The starting design is a 75-residue minibinder set against a thermonuclease family protein from Paracoccus. The target sequence may be one domain of that protein.

Target: MPTEVAAPATPSRFDFAGQVTRVVDGDTFWINGQRSRVRVWGLDAPEIGNAGGSTATAQLAGLVSGHSVQCRMRDVDRYGRIVGQCWLPDGRDIAATMMISSGTAREYCRFSGNYYGTC

Starting design: QRLRFTRRDLRLLYRRIRRLIRRNGLDRYFPSFGNYDDYDYFGEDYDDEDIQQLGYWMYQLYLLVLRRIRRLRRQ

Structure prediction before any mutation:
């Protein structure tokens, strides 16, 4: 049986939003109007160049490219990325959707504290 | 005029944000704050442009935390 991934309800308020203009890798993208990359909070995708990295990147791109996403800011990391929990226009949590669909991206348990229930 | 940040400014701001989150019970809004960025690391490898970019977003996070504190005090 597949591991159950918790899908949190879409929040009533977001901290920032924008149209996705470029996907960097399986957990990182740019949005229009932001000077910094958005790193998807709670998601750990293989890096480009490692096994599954190209697949995770393509899956995120297929999910988010060209769509407006709405996000809650969770942190700012040492690379100056906005660490955000983000939702698609249809209400799906991007991290949760990637965990369900990608086969390679997993919950980043060190930072999520089992928020998605897969740790 | 653009706001100019030093490394010291970033360290102090990040620690202030962390303190505000902890003292005001905001951990559930910012779970594992600081763990993602390996504590107070603003390394010597950053150039000035990196510092200013990080400073901008750190300041936006600060403003967000202040807004959430005000909401909690109104409830």
């Amino acid at each position: 049986m597949p591991t159950e991934v918790a899908a949190p309800a879409t929040p009533s308020r977001f901290d920032f939003a924008g149209q996705v203009t470029r996907v960097v890798d399986g957990d990182t993208f740019w949005i229009n109007g932001q000077r910094s990359r958005v790193r998807v909070w709670g998601l750990d995708a293989p890096e480009i160049g490692n096994a599954g990295g190209s697949t995770a990147t393509a899956q995120l791109a297929g999910l988010v490219s060209g769509h407006s996403v709405q996000c809650r800011m969770r942190d700012v990391d040492r690379y100056g990325r906005i660490v955000g929990q983000c939702w698609l226009p249809d209400g799906r949590d991007i991290a949760a959707t990637m965990m369900i669909s990608s086969g390679t991206a997993r919950e980043y348990c060190r930072f999520s504290g089992n928020y998605y229930g897969t740790c | 005029q653009r706001l100019r940040f030093t490394r010291r400014d970033l360290r102090l701001l990040y620690r202030r944000i962390r303190r505000l989150i902890r003292r005001n019970g905001l951990d559930r809004y910012f779970p594992s704050f600081g763990n993602y960025d390996d504590y107070d690391y603003f390394g010597e490898d950053y150039d000035d442009e990196d510092i200013q970019q990080l400073g901008y977003w750190m300041y936006q996070l600060y403003l967000l935390v202040l807004r959430r504190i005000r909401r909690l005090r109104r409830q």

The binder's third helix lays W57, M58, L61 and L64 across a target sheet containing M73, V76 and I82. Its second helix and flanking loops meet target R74, D75, D77 and F111, while Y14 reaches target D75 from the first helix.

All structures here are modeled, and every verdict on binding is a prediction drawn from them rather than a measurement. Each mutant changes the binder and is compared with the baseline, the best design up to that point.

## Mutant 1: S32H

S32, in helix 2, rests on target F111 and hydrogen-bonds to its backbone. What does S32H do?

Result: The mutant ranks about the same and is not kept. Histidine loses the hydrogen bond but touches target F111 and G113, while binder Y39 meets target D77. These gains may offset the loss.

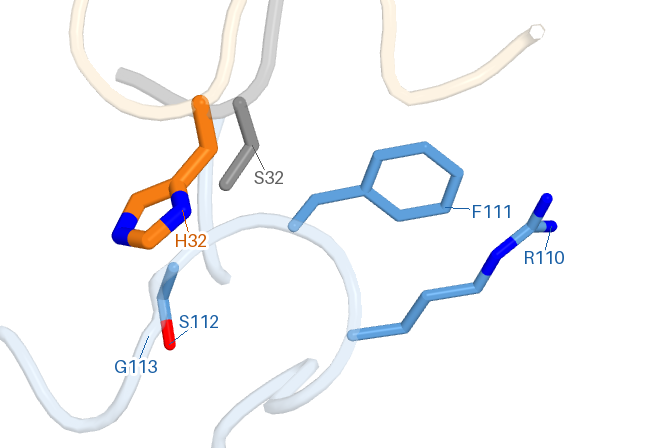
S32H near target F111 and G113, with the old side chain gray, the new one orange and target residues blue. In every panel, a dashed line is a polar contact in that particular model; the text counts only contacts that most of the models share.

## Mutant 2: L61I and R71F

In helix 3, L61 lies against target M73, D75 and V76, and R71 sits near the like-charged target R13. How do L61I and R71F fare together?

Result: They rank lower, with no reliable bound arrangement. Isoleucine branches close to the backbone and may fit leucine's site poorly, but either change could be responsible.

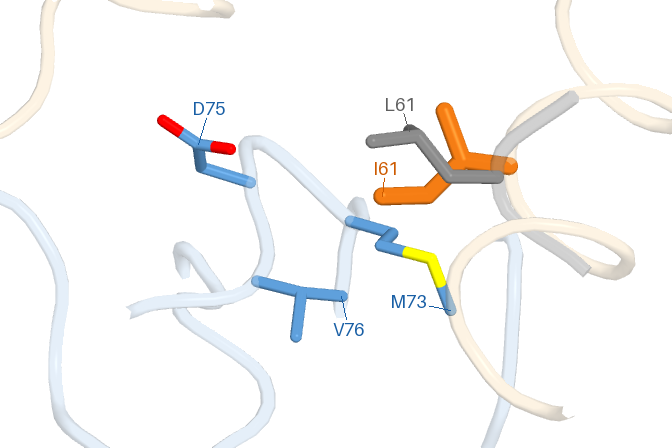
L61I beside target M73, D75 and V76.

## Mutant 3: F30M

The loop residue F30 leans on target R74. What follows when F30M replaces its ring with a flexible chain?

Result: The design ranks lower and cannot be placed confidently on the target. A flat ring may support the packing against arginine better than methionine does.

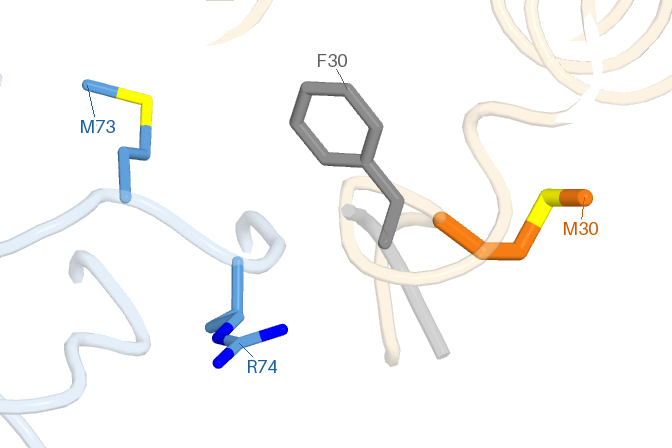
F30M laid onto the baseline pose, near target M73 and R74.

## Mutant 4: Y36L and Y41D

In the loop after helix 2, Y36 contacts target D77 and F111, while Y41 only grazes target R78. What is the effect of Y36L with Y41D?

Result: The rank is essentially unchanged, and the baseline stays. L36 meets target R78, and D41 has no lasting contact. Binder S32 leaves target F111 and, like F33, forms a backbone hydrogen bond to target D75. The new contacts may make up for the old.

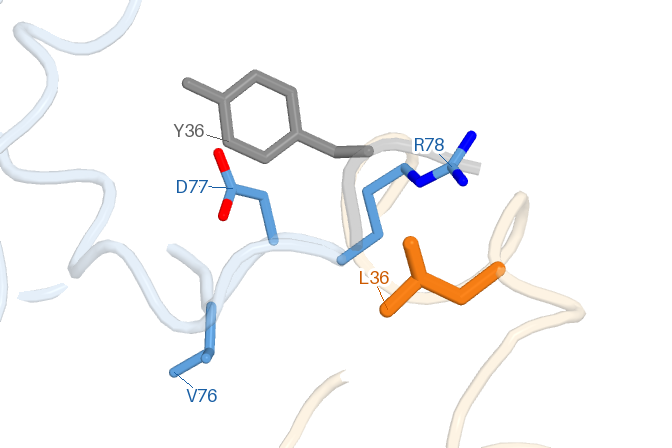
Y36L near target D77 and R78, with the old binder laid onto the new pose.

## Mutant 5: Y29F and L64D

The loop residue Y29 hydrogen-bonds through its backbone to target R74, and L64 in helix 3 touches target D15 and M73. Where do Y29F and L64D leave the design?

Result: It ranks lower, without a dependable pose. Phenylalanine retains the backbone groups, so L64D is the likelier cause, since it puts a negative charge beside target D15. The pair alone cannot establish that.

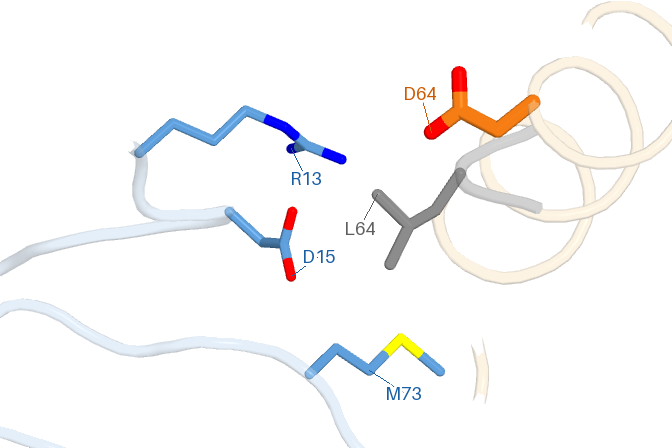
L64D near target R13, D15 and M73.

## Mutant 6: N35D and Q60N

N35 in helix 2 sits against target F111, and Q60 in helix 3 brushes target M73. What happens with N35D and Q60N?

Result: This pair ranks lower, and its placement is uncertain. A charge beside an aromatic ring or a shorter reach toward methionine could be costly, but no contacts are available to decide.

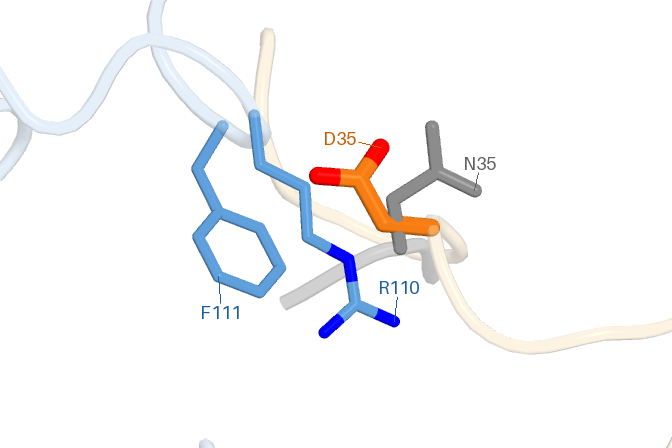
N35D laid onto the baseline pose, near target R110 and F111.

## Mutant 7: L64Q

L64 contacts target D15 and M73 from helix 3. How does L64Q, a polar but uncharged replacement, compare?

Result: Glutamine ranks lower and yields no trustworthy pose. Taken with mutant 5, this suggests that the site favors a nonpolar partner for target M73, and that avoiding charge repulsion is not enough.

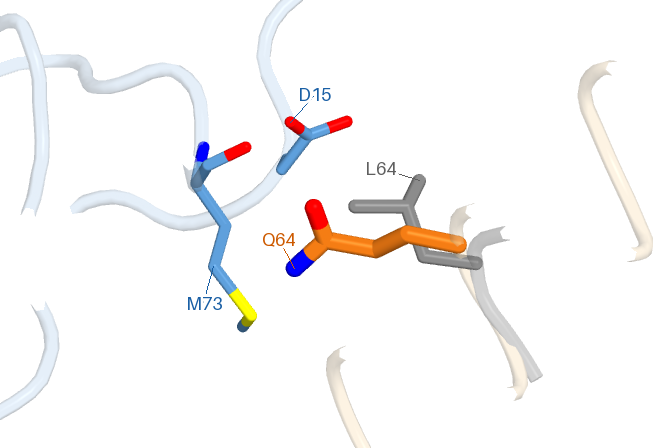
L64Q laid onto the baseline pose, beside target D15 and M73.

## Mutant 8: Y14R and R68I

Y14 in helix 1 hydrogen-bonds to target D75, while R68 in helix 3 lies near the positive target R72. What do Y14R and R68I do?

Result: The mutant ranks lower, with no well-defined placement. Both changes look reasonable on charge alone, so shape or the binder's own folding may matter more here. The cause is unresolved.

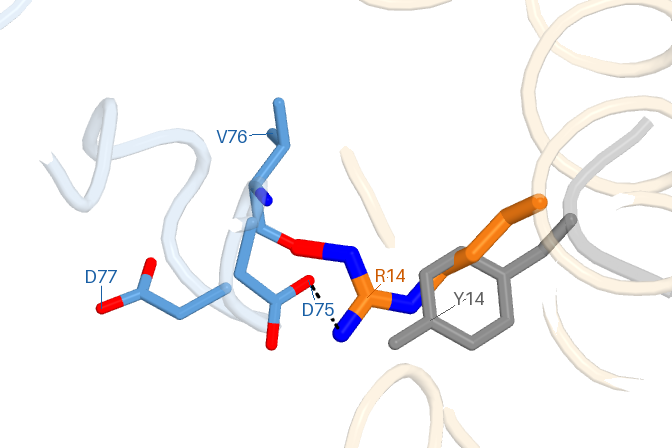
Y14R near target D75, V76 and D77.

## Mutant 9: M58F

M58, in helix 3, rests against target V76. What follows when M58F puts a ring there?

Result: The design ranks higher, and M58F joins the baseline. F58 still meets target V76. Binder S32 trades its packing on target F111 for packing and a backbone hydrogen bond with target D75, and binder F33 bonds backbone to backbone with target V76. The larger, stiffer side chain may fill the space beside valine better and help seat helix 2 along the strand.

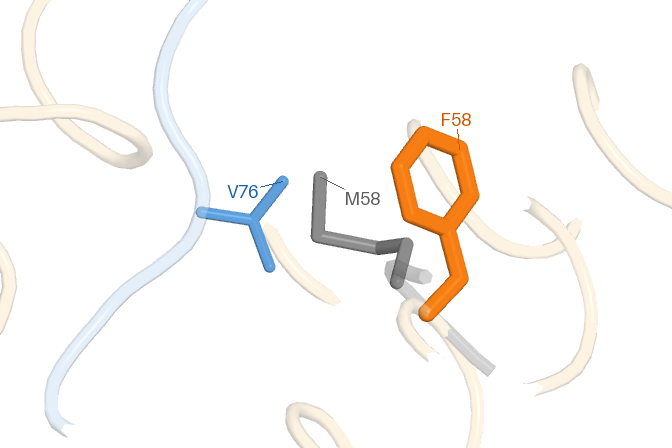
M58F beside target V76.

## Mutant 10: L54W

L54, in helix 3, only just reaches target G80. How does the much larger side chain of L54W fare?

Result: It ranks lower. W54 lies against target G80, and binder E49 gains a salt bridge to target R35. However, binder F58 loses target V76, Y41 loses target Y79, and W57 loses a hydrogen bond to target Q34. The bulky ring probably makes room for itself at its neighbors' expense.

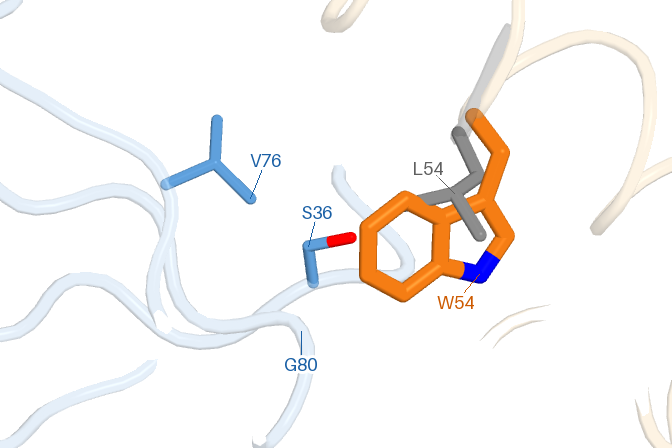
L54W near target S36, V76 and G80.

## Mutant 11: W57N

W57, in helix 3, spans target F16, Q34, M73 and I82 and hydrogen-bonds to that glutamine. What does W57N do?

Result: Asparagine ranks lower, and the binder shifts. N57 touches target V76 and I82 and hydrogen-bonds to target S36 and the G80 backbone. Binder Y29 and F30 regain target R74, but S32 loses its packing and backbone bond with target D75. The new polar bonds apparently cannot replace tryptophan's broad nonpolar face.

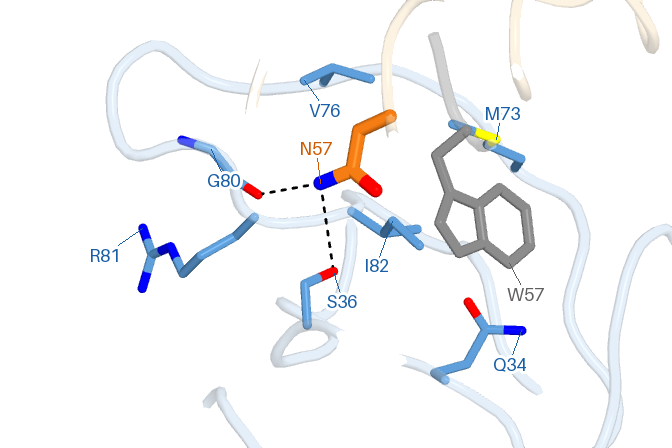
W57N among target Q34, S36, M73, V76, G80 and I82.

## Mutant 12: Y41D and L54W

In this baseline, the loop residue Y41 lies along target D77 through G80 and hydrogen-bonds to the D77 and R78 backbone. L54 grazes target G80. How do Y41D and L54W rank together?

Result: They rank far lower. D41 makes no stable contact, while W54 again meets target G80 and binder E49 pairs with target R35. The drop exceeds that of L54W alone, suggesting that Y41's hold on the target loop matters in this setting.

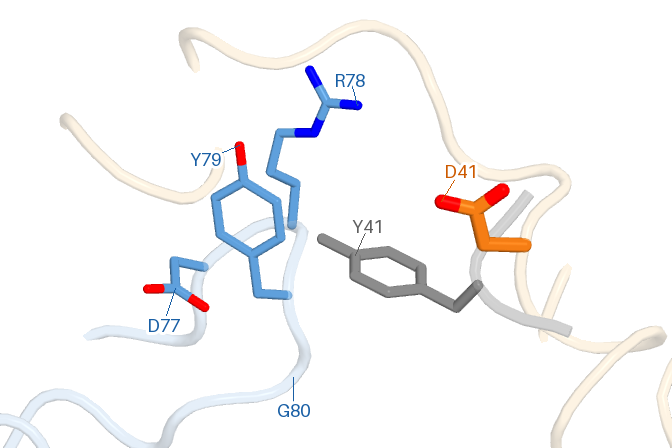
Y41D near target D77, R78, Y79 and G80.

## Mutant 13: S32H and Y41D

S32 now hydrogen-bonds to target D75 and touches target D77, while Y41 lines target D77 through G80. What comes of S32H with Y41D?

Result: The combination ranks lower. H32 keeps the backbone bond to target D75, loses serine's side-chain bond, and reaches target V83 and F111. D41 lets go of the target. Losing the tyrosine's contacts is a plausible cost, though histidine may contribute.

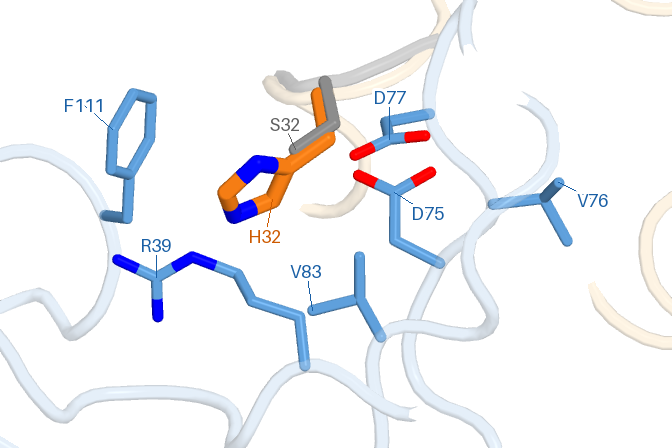
S32H among target D75, D77, V83 and F111.

## Mutant 14: S32H and L54W

S32 sits against target D75 and D77, and L54 lightly touches target G80. What if S32H is paired with L54W?

Result: This mutant ranks far lower, and no convincing pose emerges. It falls further than L54W alone, so histidine seems to add a cost here, perhaps because the interface cannot accommodate both larger side chains.

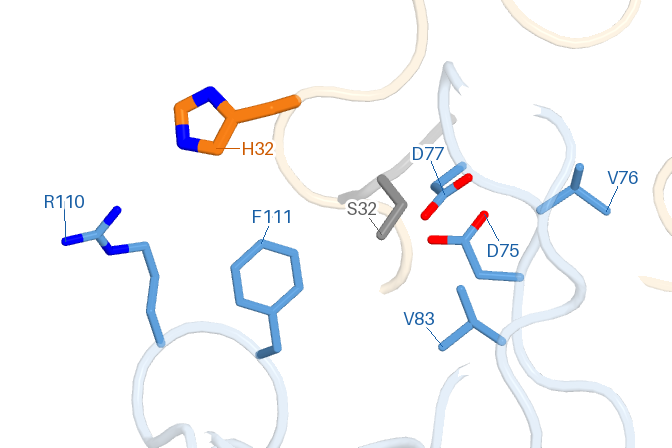
S32H laid onto the baseline pose, near target D75, D77, V83 and F111.

## Mutant 15: Y14I and S32H

Y14, in helix 1, has no persistent target contact in this baseline, and S32 engages target D75 and D77. Where do Y14I and S32H place the design?

Result: It ranks far higher, and both changes join M58F in the baseline. H32 keeps the backbone bond to target D75 and fits among target D75, D77, V83 and F111. Binder F42 settles on target Y79 and G80 as Y41 withdraws. I14 makes no lasting target contact, and H32 has the same partners as in mutant 13, so their own contacts do not explain the gain. Isoleucine may alter packing within the binder in a way that suits histidine.

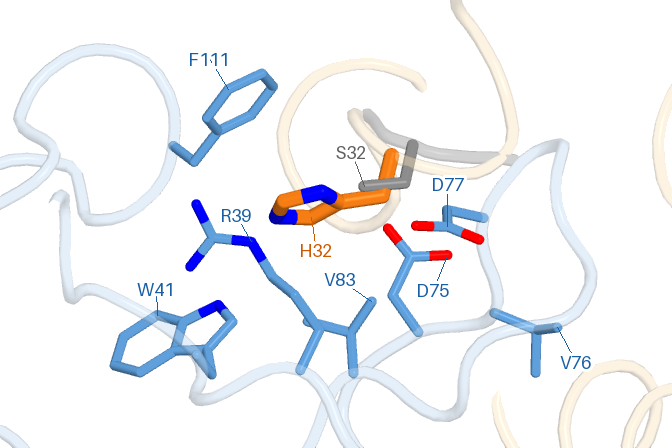
S32H near target W41, D75, D77, V83 and F111.

## Mutant 16: F30L and Q60M

The loop residue F30 now rests on target D75, and Q60 in helix 3 on target M73. What is the effect of F30L with Q60M?

Result: The pair ranks far lower, with no reliable placement. The drop echoes F30M and fits a need for a ring at position 30, although Q60M may share the blame.

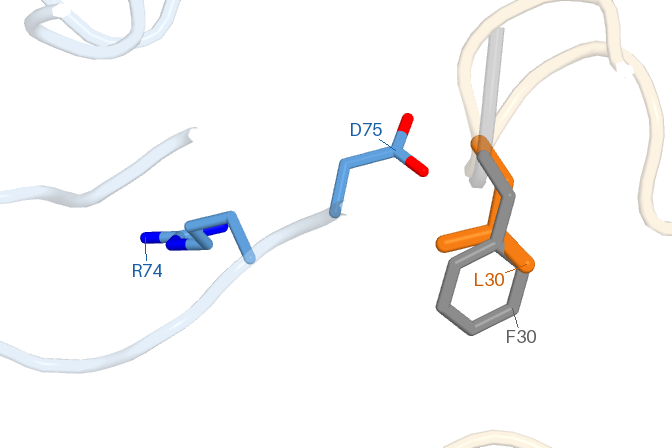
F30L laid onto the baseline pose, beside target R74 and D75.

## Mutant 17: L54W

L54 now sits against target G80. How does L54W fare with I14 and H32 present?

Result: Tryptophan again ranks lower. W54 hydrogen-bonds to target S36, and binder D50 gains packing against target R35. But binder F42 leaves target Y79 and G80, and W57 loses its bond to target Q34. As before, the extra bulk seems to disturb more than it adds.

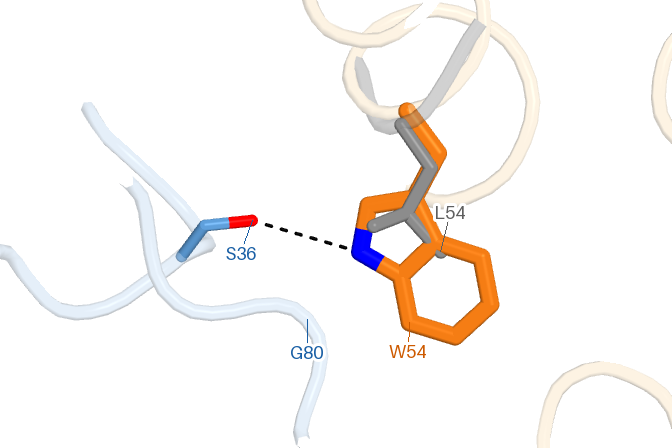
L54W beside target S36 and G80.

## Mutant 18: Y41D

The loop residue Y41 has no sustained target contact in this baseline. What does Y41D do alone?

Result: The two designs rank about level, and Y41 stays. D41 also makes no steady contact, and the tyrosine is probably dispensable because binder F42 now covers the target loop. This mutant differs from the lower-ranking mutant 13 only by Y14I, which supports a benefit from I14 when H32 is present.

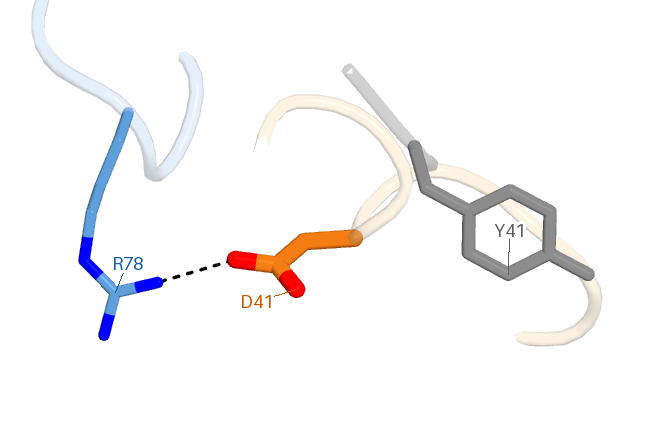
Y41D near target R78, with the old binder laid onto the new pose.

## Mutant 19: Y36E

The loop residue Y36 lies against target R78. What happens when Y36E offers that arginine an opposite charge?

Result: The rank hardly moves, and the change is not kept. E36 retains the packing and adds a salt bridge to target R78, while binder Q53 gains a hydrogen bond to the target G33 backbone. The charge pair may do little more than repay the cost of shedding water.

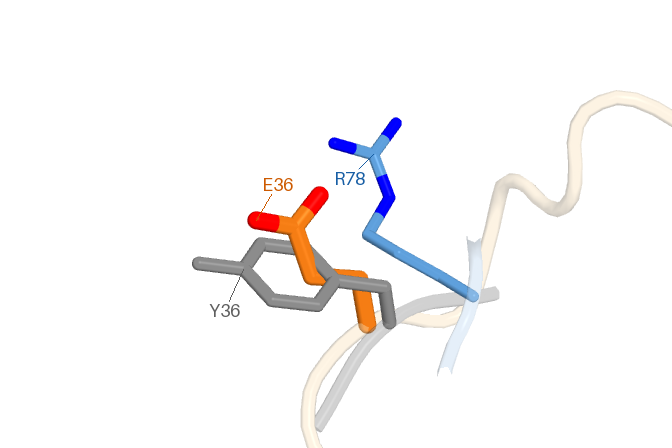
Y36E beside target R78.

## The final design

The best design is mutant 15, which carries Y14I, S32H and M58F. It ranks far higher than the start, and its interface is predicted with confidence.

Final design: QRLRFTRRDLRLLIRRIRRLIRRNGLDRYFPHFGNYDDYDYFGEDYDDEDIQQLGYWFYQLYLLVLRRIRRLRRQ

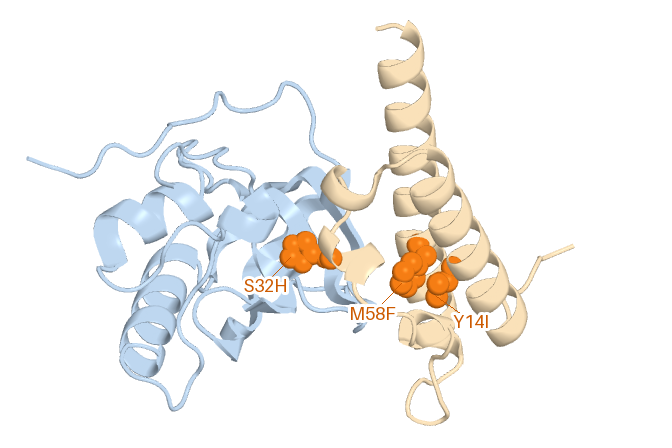
The whole final complex, with the target pale blue, the binder pale orange, and the side chains changed by Y14I, S32H and M58F as orange spheres.

The predictions favor a binder that covers the target strand from M73 to D77 with a largely nonpolar helix face. On helix 3, that means a broad aromatic W57 over target F16, M73 and I82, and F58 against target V76 and G80. A nonpolar L64 suits target M73, and a moderately sized L54 suits target G80. L61, on target D75 and V76, also looks worth keeping, though it is changed only in a pair.

Around helix 2, the predictions favor an aromatic F30 and backbone hydrogen bonds from positions 32 and 33 to target D75. Histidine at 32 reaches target V83 and F111, but ranks higher only alongside I14. The target loop at Y79 and G80 appears to want an aromatic partner, supplied by binder Y41 or F42. Binder D47 and D50 form salt bridges with target R35, though their value is untested, and adding a bridge to target R78 brings no clear gain.

The changes to avoid, by these predictions, are tryptophan at 54, polar replacements at 57 or 64, loss of the ring at 30, and removal of a loop aromatic while it is holding the target.